The target is a DUF448 domain-containing protein from Actinomycetes, or possibly one domain of it.

Target sequence: MFKGAKMGAIRRCLGCRESDAVENLLRCVAKENRVVVDGKAKETGRGAWVHLNFECLSLSLTRRAWSRALKQGSQLDCSELNDLSRSPDLAKNRLNG

Starting design, a 67-residue minibinder: PRPLSAAERQRLFQRIVRAMRGDPDEIERELRPRFSPEAVRRIREAMERGDAIEAFKIVREANEALQ

The site includes the target's stretches V22 to R27 and V37 to A41, along with W49, L52, the helical residues E80 and L84, and a loop spanning P88 to L95. All structures and outcomes here are computed predictions, untested by experiment. Each mutant is made from the template, the best design so far, and compared with it. Edits always name binder residues.

Problem: P24, in binder helix 2, has no lasting contact with the target. How does P24->I change affinity?

Solution: It is predicted to leave it about the same. Isoleucine makes no lasting contact either, which probably explains why. The starting design remains the template.

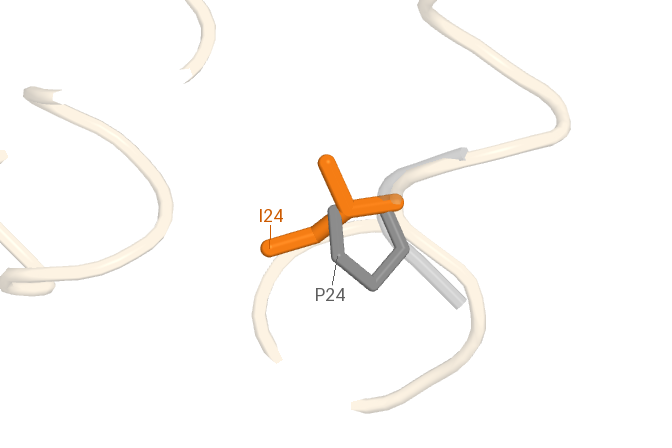
P24->I, with the old side chain gray and the new one orange; target residues, blue in close-ups, are too distant to appear here. Here and below, any dashes link polar atoms that lie close in one sampled model; the discussion ignores those that don't recur across predictions.

Problem: In binder helix 1, R18 hydrogen-bonds to target N24. R21 hydrogen-bonds to the backbone of target V22, L25 and G39 and rests against K40 and A41. Is R18->D/R21->F harmful or helpful?

Solution: Very harmful, by prediction, and it is discarded. No reliable bound arrangement emerges. Neither new side chain can donate hydrogen bonds as arginine does, a plausible cause, though their effects cannot be separated.

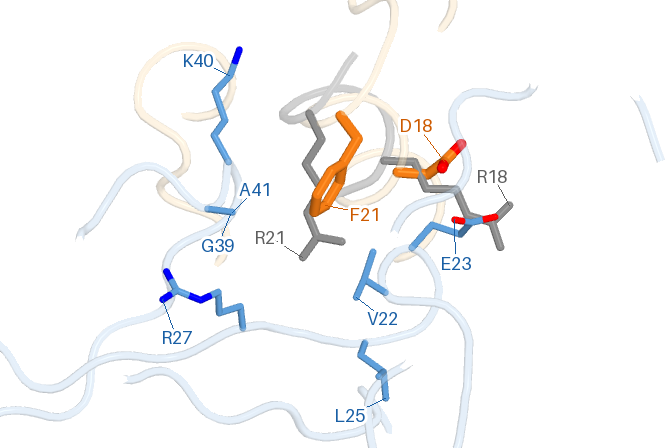
R18->D/R21->F with target V22, E23, L25, R27, G39, K40 and A41.

Problem: Q10, in binder helix 1, hydrogen-bonds to the backbone of target L52 and A91 and touches L90 and L95. Does Q10->P improve binding, or is it a liability?

Solution: It improves predicted binding and enters the template. Proline keeps only the contact with target L90, but binder R9 and Q14 gain hydrogen bonds to the backbone of target P88 and L25, respectively, and binder V17 meets target L26. A rigid proline near the start of the helix may seat it better.

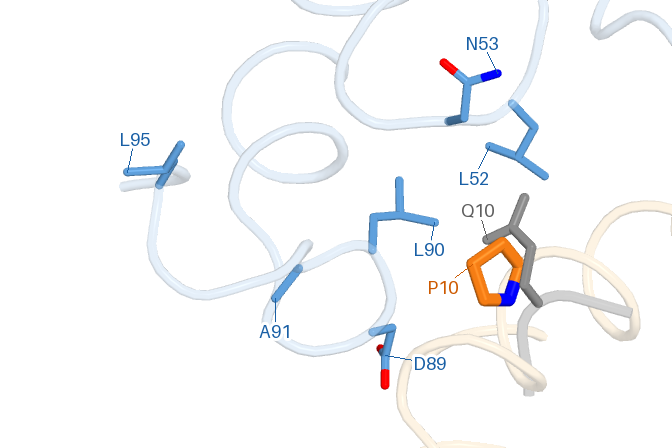
Q10->P with target L52, D89, L90, A91 and L95.

Problem: F13, in binder helix 1, lies against target L52, D89 and L90, while binder P24 still lacks a steady partner. Is F13->L/P24->I an upgrade or a downgrade?

Solution: A predicted upgrade, and both edits are carried forward. Binder L13 touches target L52 and L90, although the newly gained hydrogen bonds of binder R9 and Q14 disappear, as does P10's packing. Since P24->I alone is neutral in the starting design, F13->L is the likelier contributor, perhaps fitting more easily beside the target's leucines.

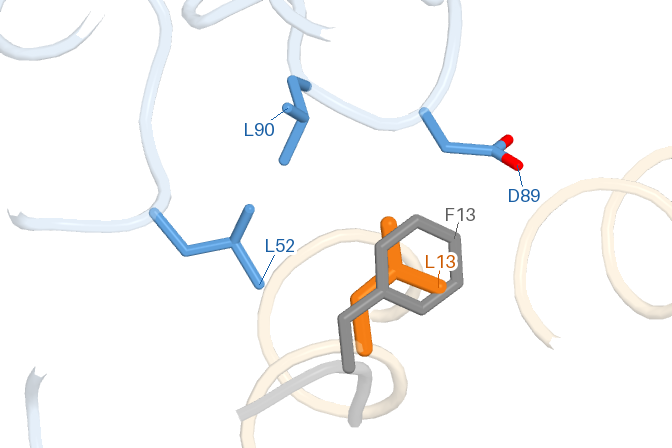
F13->L with target L52, D89 and L90.

Problem: Binder L13 touches target L52 and L90, and R60, in binder helix 4, touches target P88. How does L13->I/R60->Y change affinity?

Solution: It is expected to lower it sharply, so the template stands. Tyrosine reaches target P88 and D89, but isoleucine loses L90, and binder Q14 loses its hydrogen bond to target E23. Isoleucine's branching near the backbone, or the loss of positive charge near target D89, could be responsible.

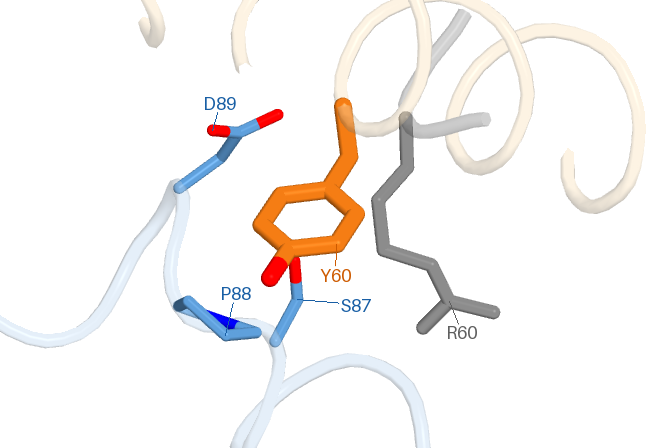
R60->Y with target S87, P88 and D89.

Problem: Binder R18 now leans on target E23, while binder R21 retains its bonds to the backbone of target V22, L25 and G39. Is R18->N/R21->F harmful or helpful?

Solution: Harmful in the model, and it is not kept. Asparagine touches target E23 and hydrogen-bonds to its backbone, and phenylalanine meets target A5, V22 and A41. That packing probably cannot replace R21's hydrogen bonds, though neither edit is tested alone.

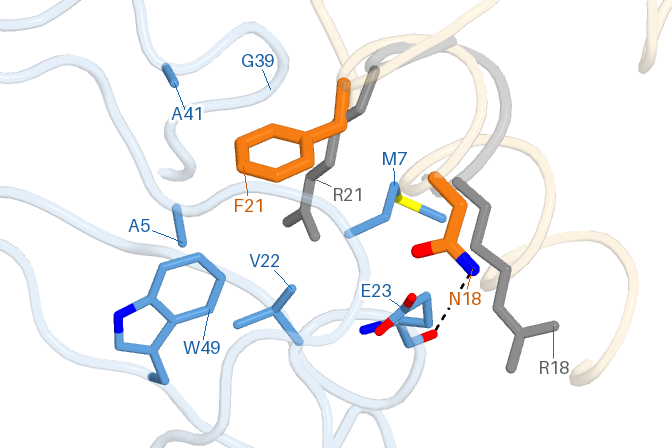
R18->N/R21->F with target A5, V22, E23, G39 and A41.

Problem: Binder R21 bonds to the target backbone and lies along target K40 and A41. Does R21->D alone improve binding, or is it a liability?

Solution: It is a predicted liability, and arginine stays. Aspartate only grazes target K40, and binder Q14 loses its hold on target E23 and N24. Added packing by binder P10 and L13 does not compensate. Aspartate is probably too short, and it has no hydrogen to offer backbone carbonyls.

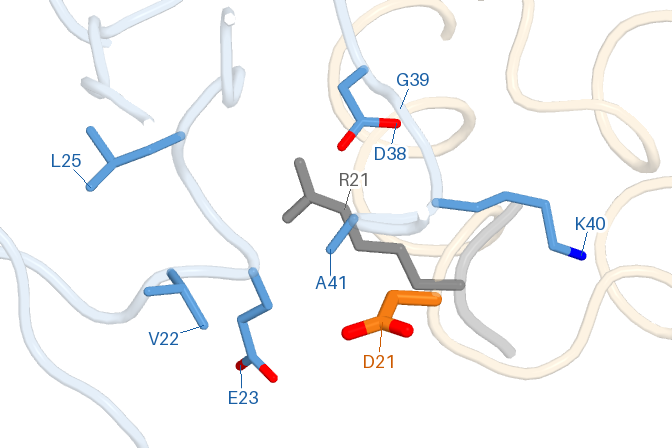
R21->D with target V22, L25, G39, K40 and A41.

Problem: M20, in binder helix 1, rests on target G39, and A52, in binder helix 4, brushes target V37 and G39. Is M20->Y/A52->D an upgrade or a downgrade?

Solution: A severe downgrade by prediction, leaving the template unchanged. The binder can no longer be placed with confidence. A bulky ring may crowd the target's glycine loop, or aspartate may bury a charge beside target V37, but both explanations are conjecture.

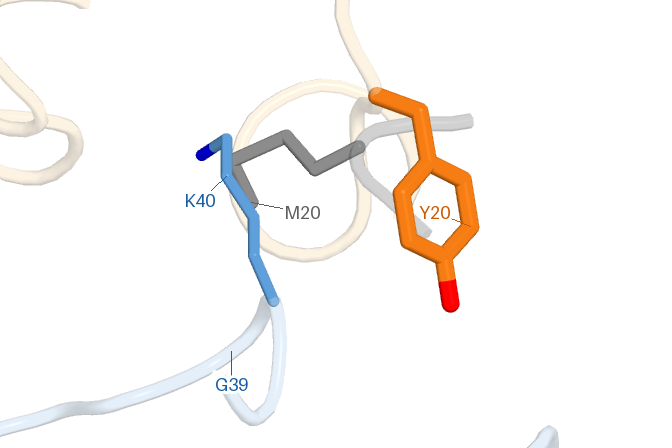
M20->Y with target G39 and K40.

Problem: Q14, in binder helix 1, hydrogen-bonds to the backbone of target E23 and touches N24. G50, in a binder loop, skims target G39 and K40. How does Q14->K/G50->L change affinity?

Solution: Predicted affinity falls steeply, and the mutant is dropped. There is no dependable complex to inspect. Lysine may be a poor substitute for the glutamine amide, or the loop may need glycine's flexibility and small size.

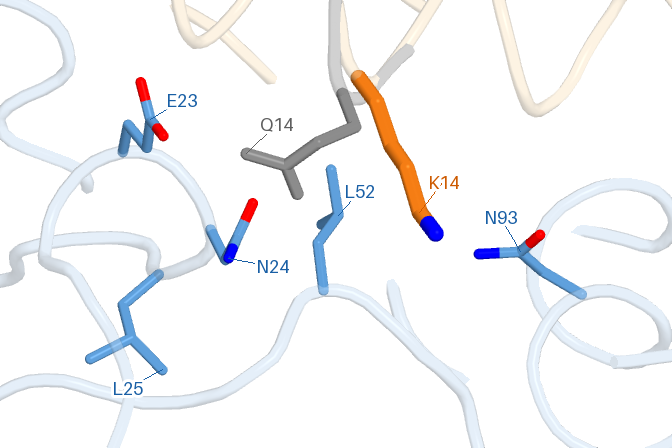
Q14->K with target E23, N24, L25, L52 and N93.

Problem: E48, in binder helix 3, hydrogen-bonds through its own backbone to target K40. Is E48->D harmful or helpful?

Solution: Neither, according to the prediction, so E48 stays. Aspartate makes the same bond. Shortening the side chain probably matters little because the contact uses the backbone and the charge is preserved.

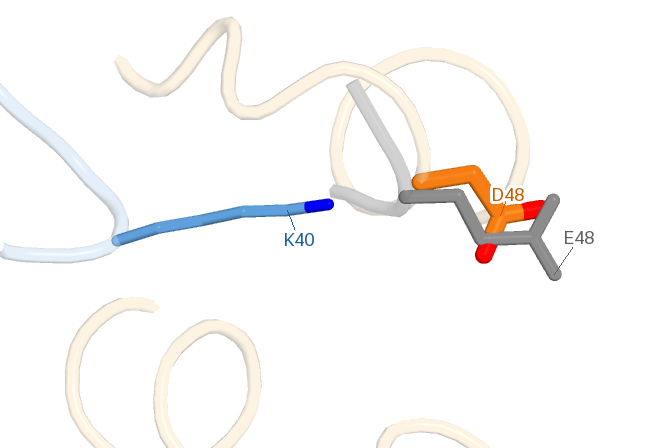
E48->D with target K40.

Problem: Binder P10 now only grazes target D89 and L90, and M47, in binder helix 3, lightly touches target K40. Does P10->K/M47->Y improve binding, or is it a liability?

Solution: It is modelled as a serious liability and is set aside. No trustworthy binding position is found. Losing proline's constraint or adding tyrosine's bulk could matter, but such faint original contacts do not explain so large a drop.

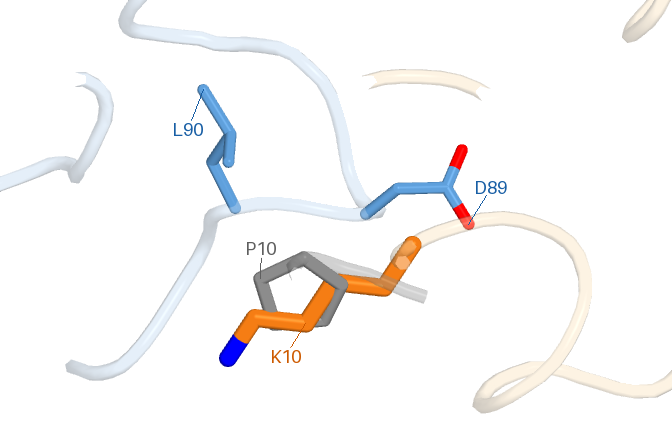
P10->K with target D89 and L90.

Problem: A7, early in binder helix 1, makes no persistent target contact. Is A7->E an upgrade or a downgrade?

Solution: A computed upgrade, and it joins the template. Glutamate has no persistent contact either, but binder P10 now settles against target L90, A91 and L95. The effect seems indirect: a negative charge near a helix's amino end often stabilizes it, which might help position the proline.

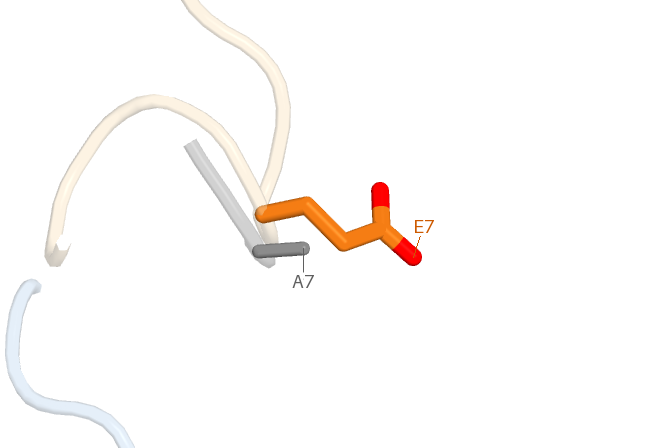
A7->E, with no target residue near enough to be drawn.

Problem: I53, in binder helix 4, sits against target V37, E80 and L84. How does I53->M change affinity?

Solution: Predicted affinity hardly moves, and isoleucine is retained. Methionine touches the same residues, suggesting that this patch accepts either hydrophobic shape. Elsewhere, binder Q14, R60 and N63 gain hydrogen bonds while P10 and L13 lose some packing, perhaps an even trade.

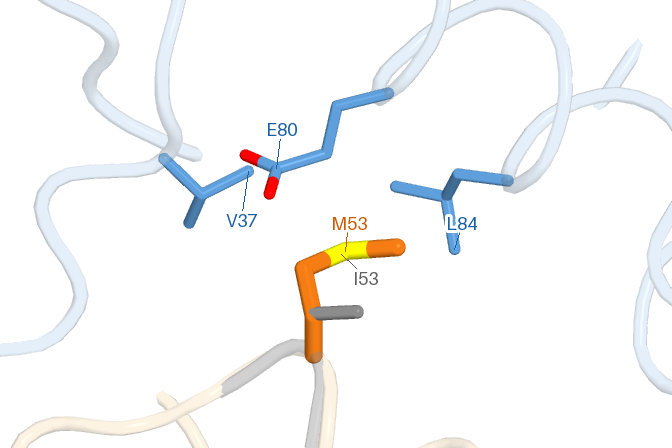
I53->M with target V37, E80 and L84.

Problem: Binder P10 nestles against target L90, A91 and L95. Is P10->Q, which restores the original residue, harmful or helpful?

Solution: Harmful, the prediction says, so proline stays. Glutamine keeps that packing and regains hydrogen bonds to the backbone of target L52 and A91, while binder Q14 loses contact with target E23 and N24. Proline is thus favored in both backgrounds, possibly because helix placement outweighs extra local bonds.

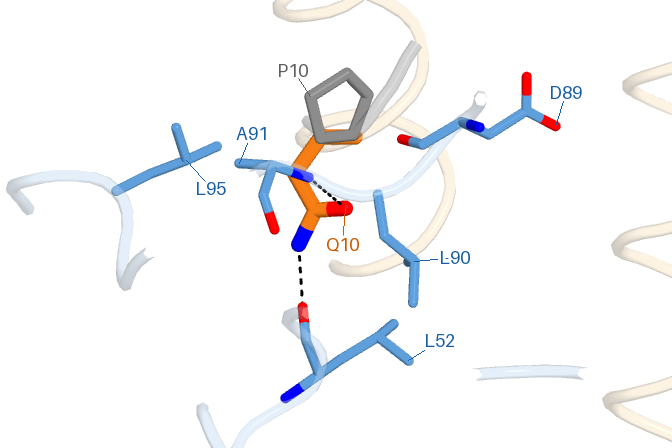
P10->Q with target L52, D89, L90, A91 and L95.

Problem: Binder R21 still hydrogen-bonds to the backbone of target V22, L25 and G39 and touches K40 and A41. Does R21->E improve binding, or is it a liability?

Solution: It is a major predicted liability, and the template holds. Glutamate merely brushes target G39, K40 and A41. Binder Q14 and R18 lose their bonds to the backbone of target E23, although binder R60 gains a salt bridge with target D89. As with aspartate, an acid seems ill suited to a site lined with carbonyl oxygens, and extra length is no remedy.

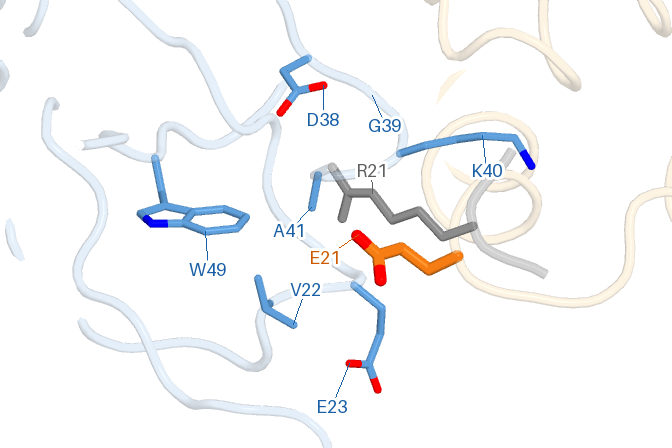
R21->E with target V22, E23, G39, K40 and A41.

Problem: R9, in binder helix 1, touches target D89 and forms a salt bridge with it. Is R9->K an upgrade or a downgrade?

Solution: Neither; it is a predicted sideways move, and R9 remains. Lysine preserves both the packing and the salt bridge, so positive charge probably suffices. Binder P10 loses target L95, and binder Q14 loses contacts with target E23 and N24, at no evident cost.

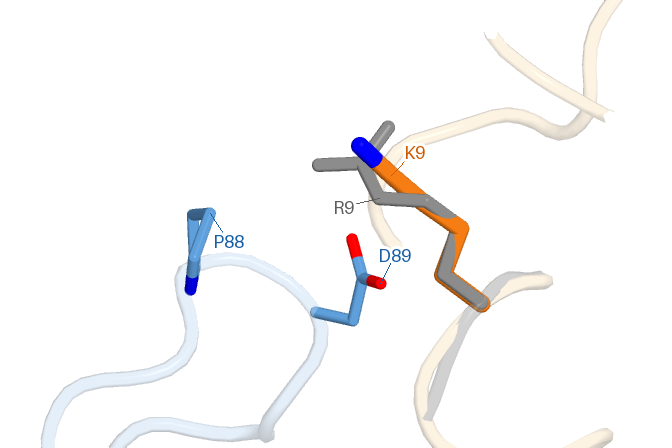
R9->K with target P88 and D89.

The best design overall carries A7->E/Q10->P/F13->L/P24->I. It is predicted to bind far better than the starting design, with a confidently modelled interface.

Final sequence: PRPLSAEERPRLLQRIVRAMRGDIDEIERELRPRFSPEAVRRIREAMERGDAIEAFKIVREANEALQ

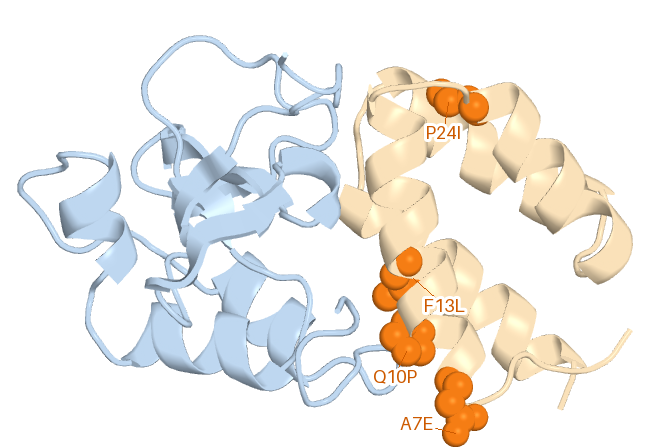
The final complex, with the target pale blue, the binder pale orange and the side chains that differ from the start as orange spheres.

The predictions favor a binder whose first helix carries most of the interface. The clearest preference is for arginine at binder position 21, donating hydrogen bonds to the backbone of target V22, L25 and G39. Nearby, polar binder Q14 and R18 engage target E23 and N24, while nonpolar binder V17 and M20 cover target L26 and G39. Toward the start of that helix, they favor glutamate at 7, arginine or lysine at 9 facing target D89, proline at 10 against the target's L90 loop, and probably leucine at 13.

Binder helix 4 adds hydrophobic packing, with isoleucine or methionine at 53, and F56 against target L52 and L84. Either acid serves at binder position 48, whose backbone meets target K40.

Above all, the predictions argue against acids at binder position 21, and they also disfavor glutamine at 10. Other combinations to avoid are R21->F with R18->D or R18->N, L13->I/R60->Y, M20->Y/A52->D, Q14->K/G50->L and P10->K/M47->Y, although the share of each edit in these pairs is unresolved.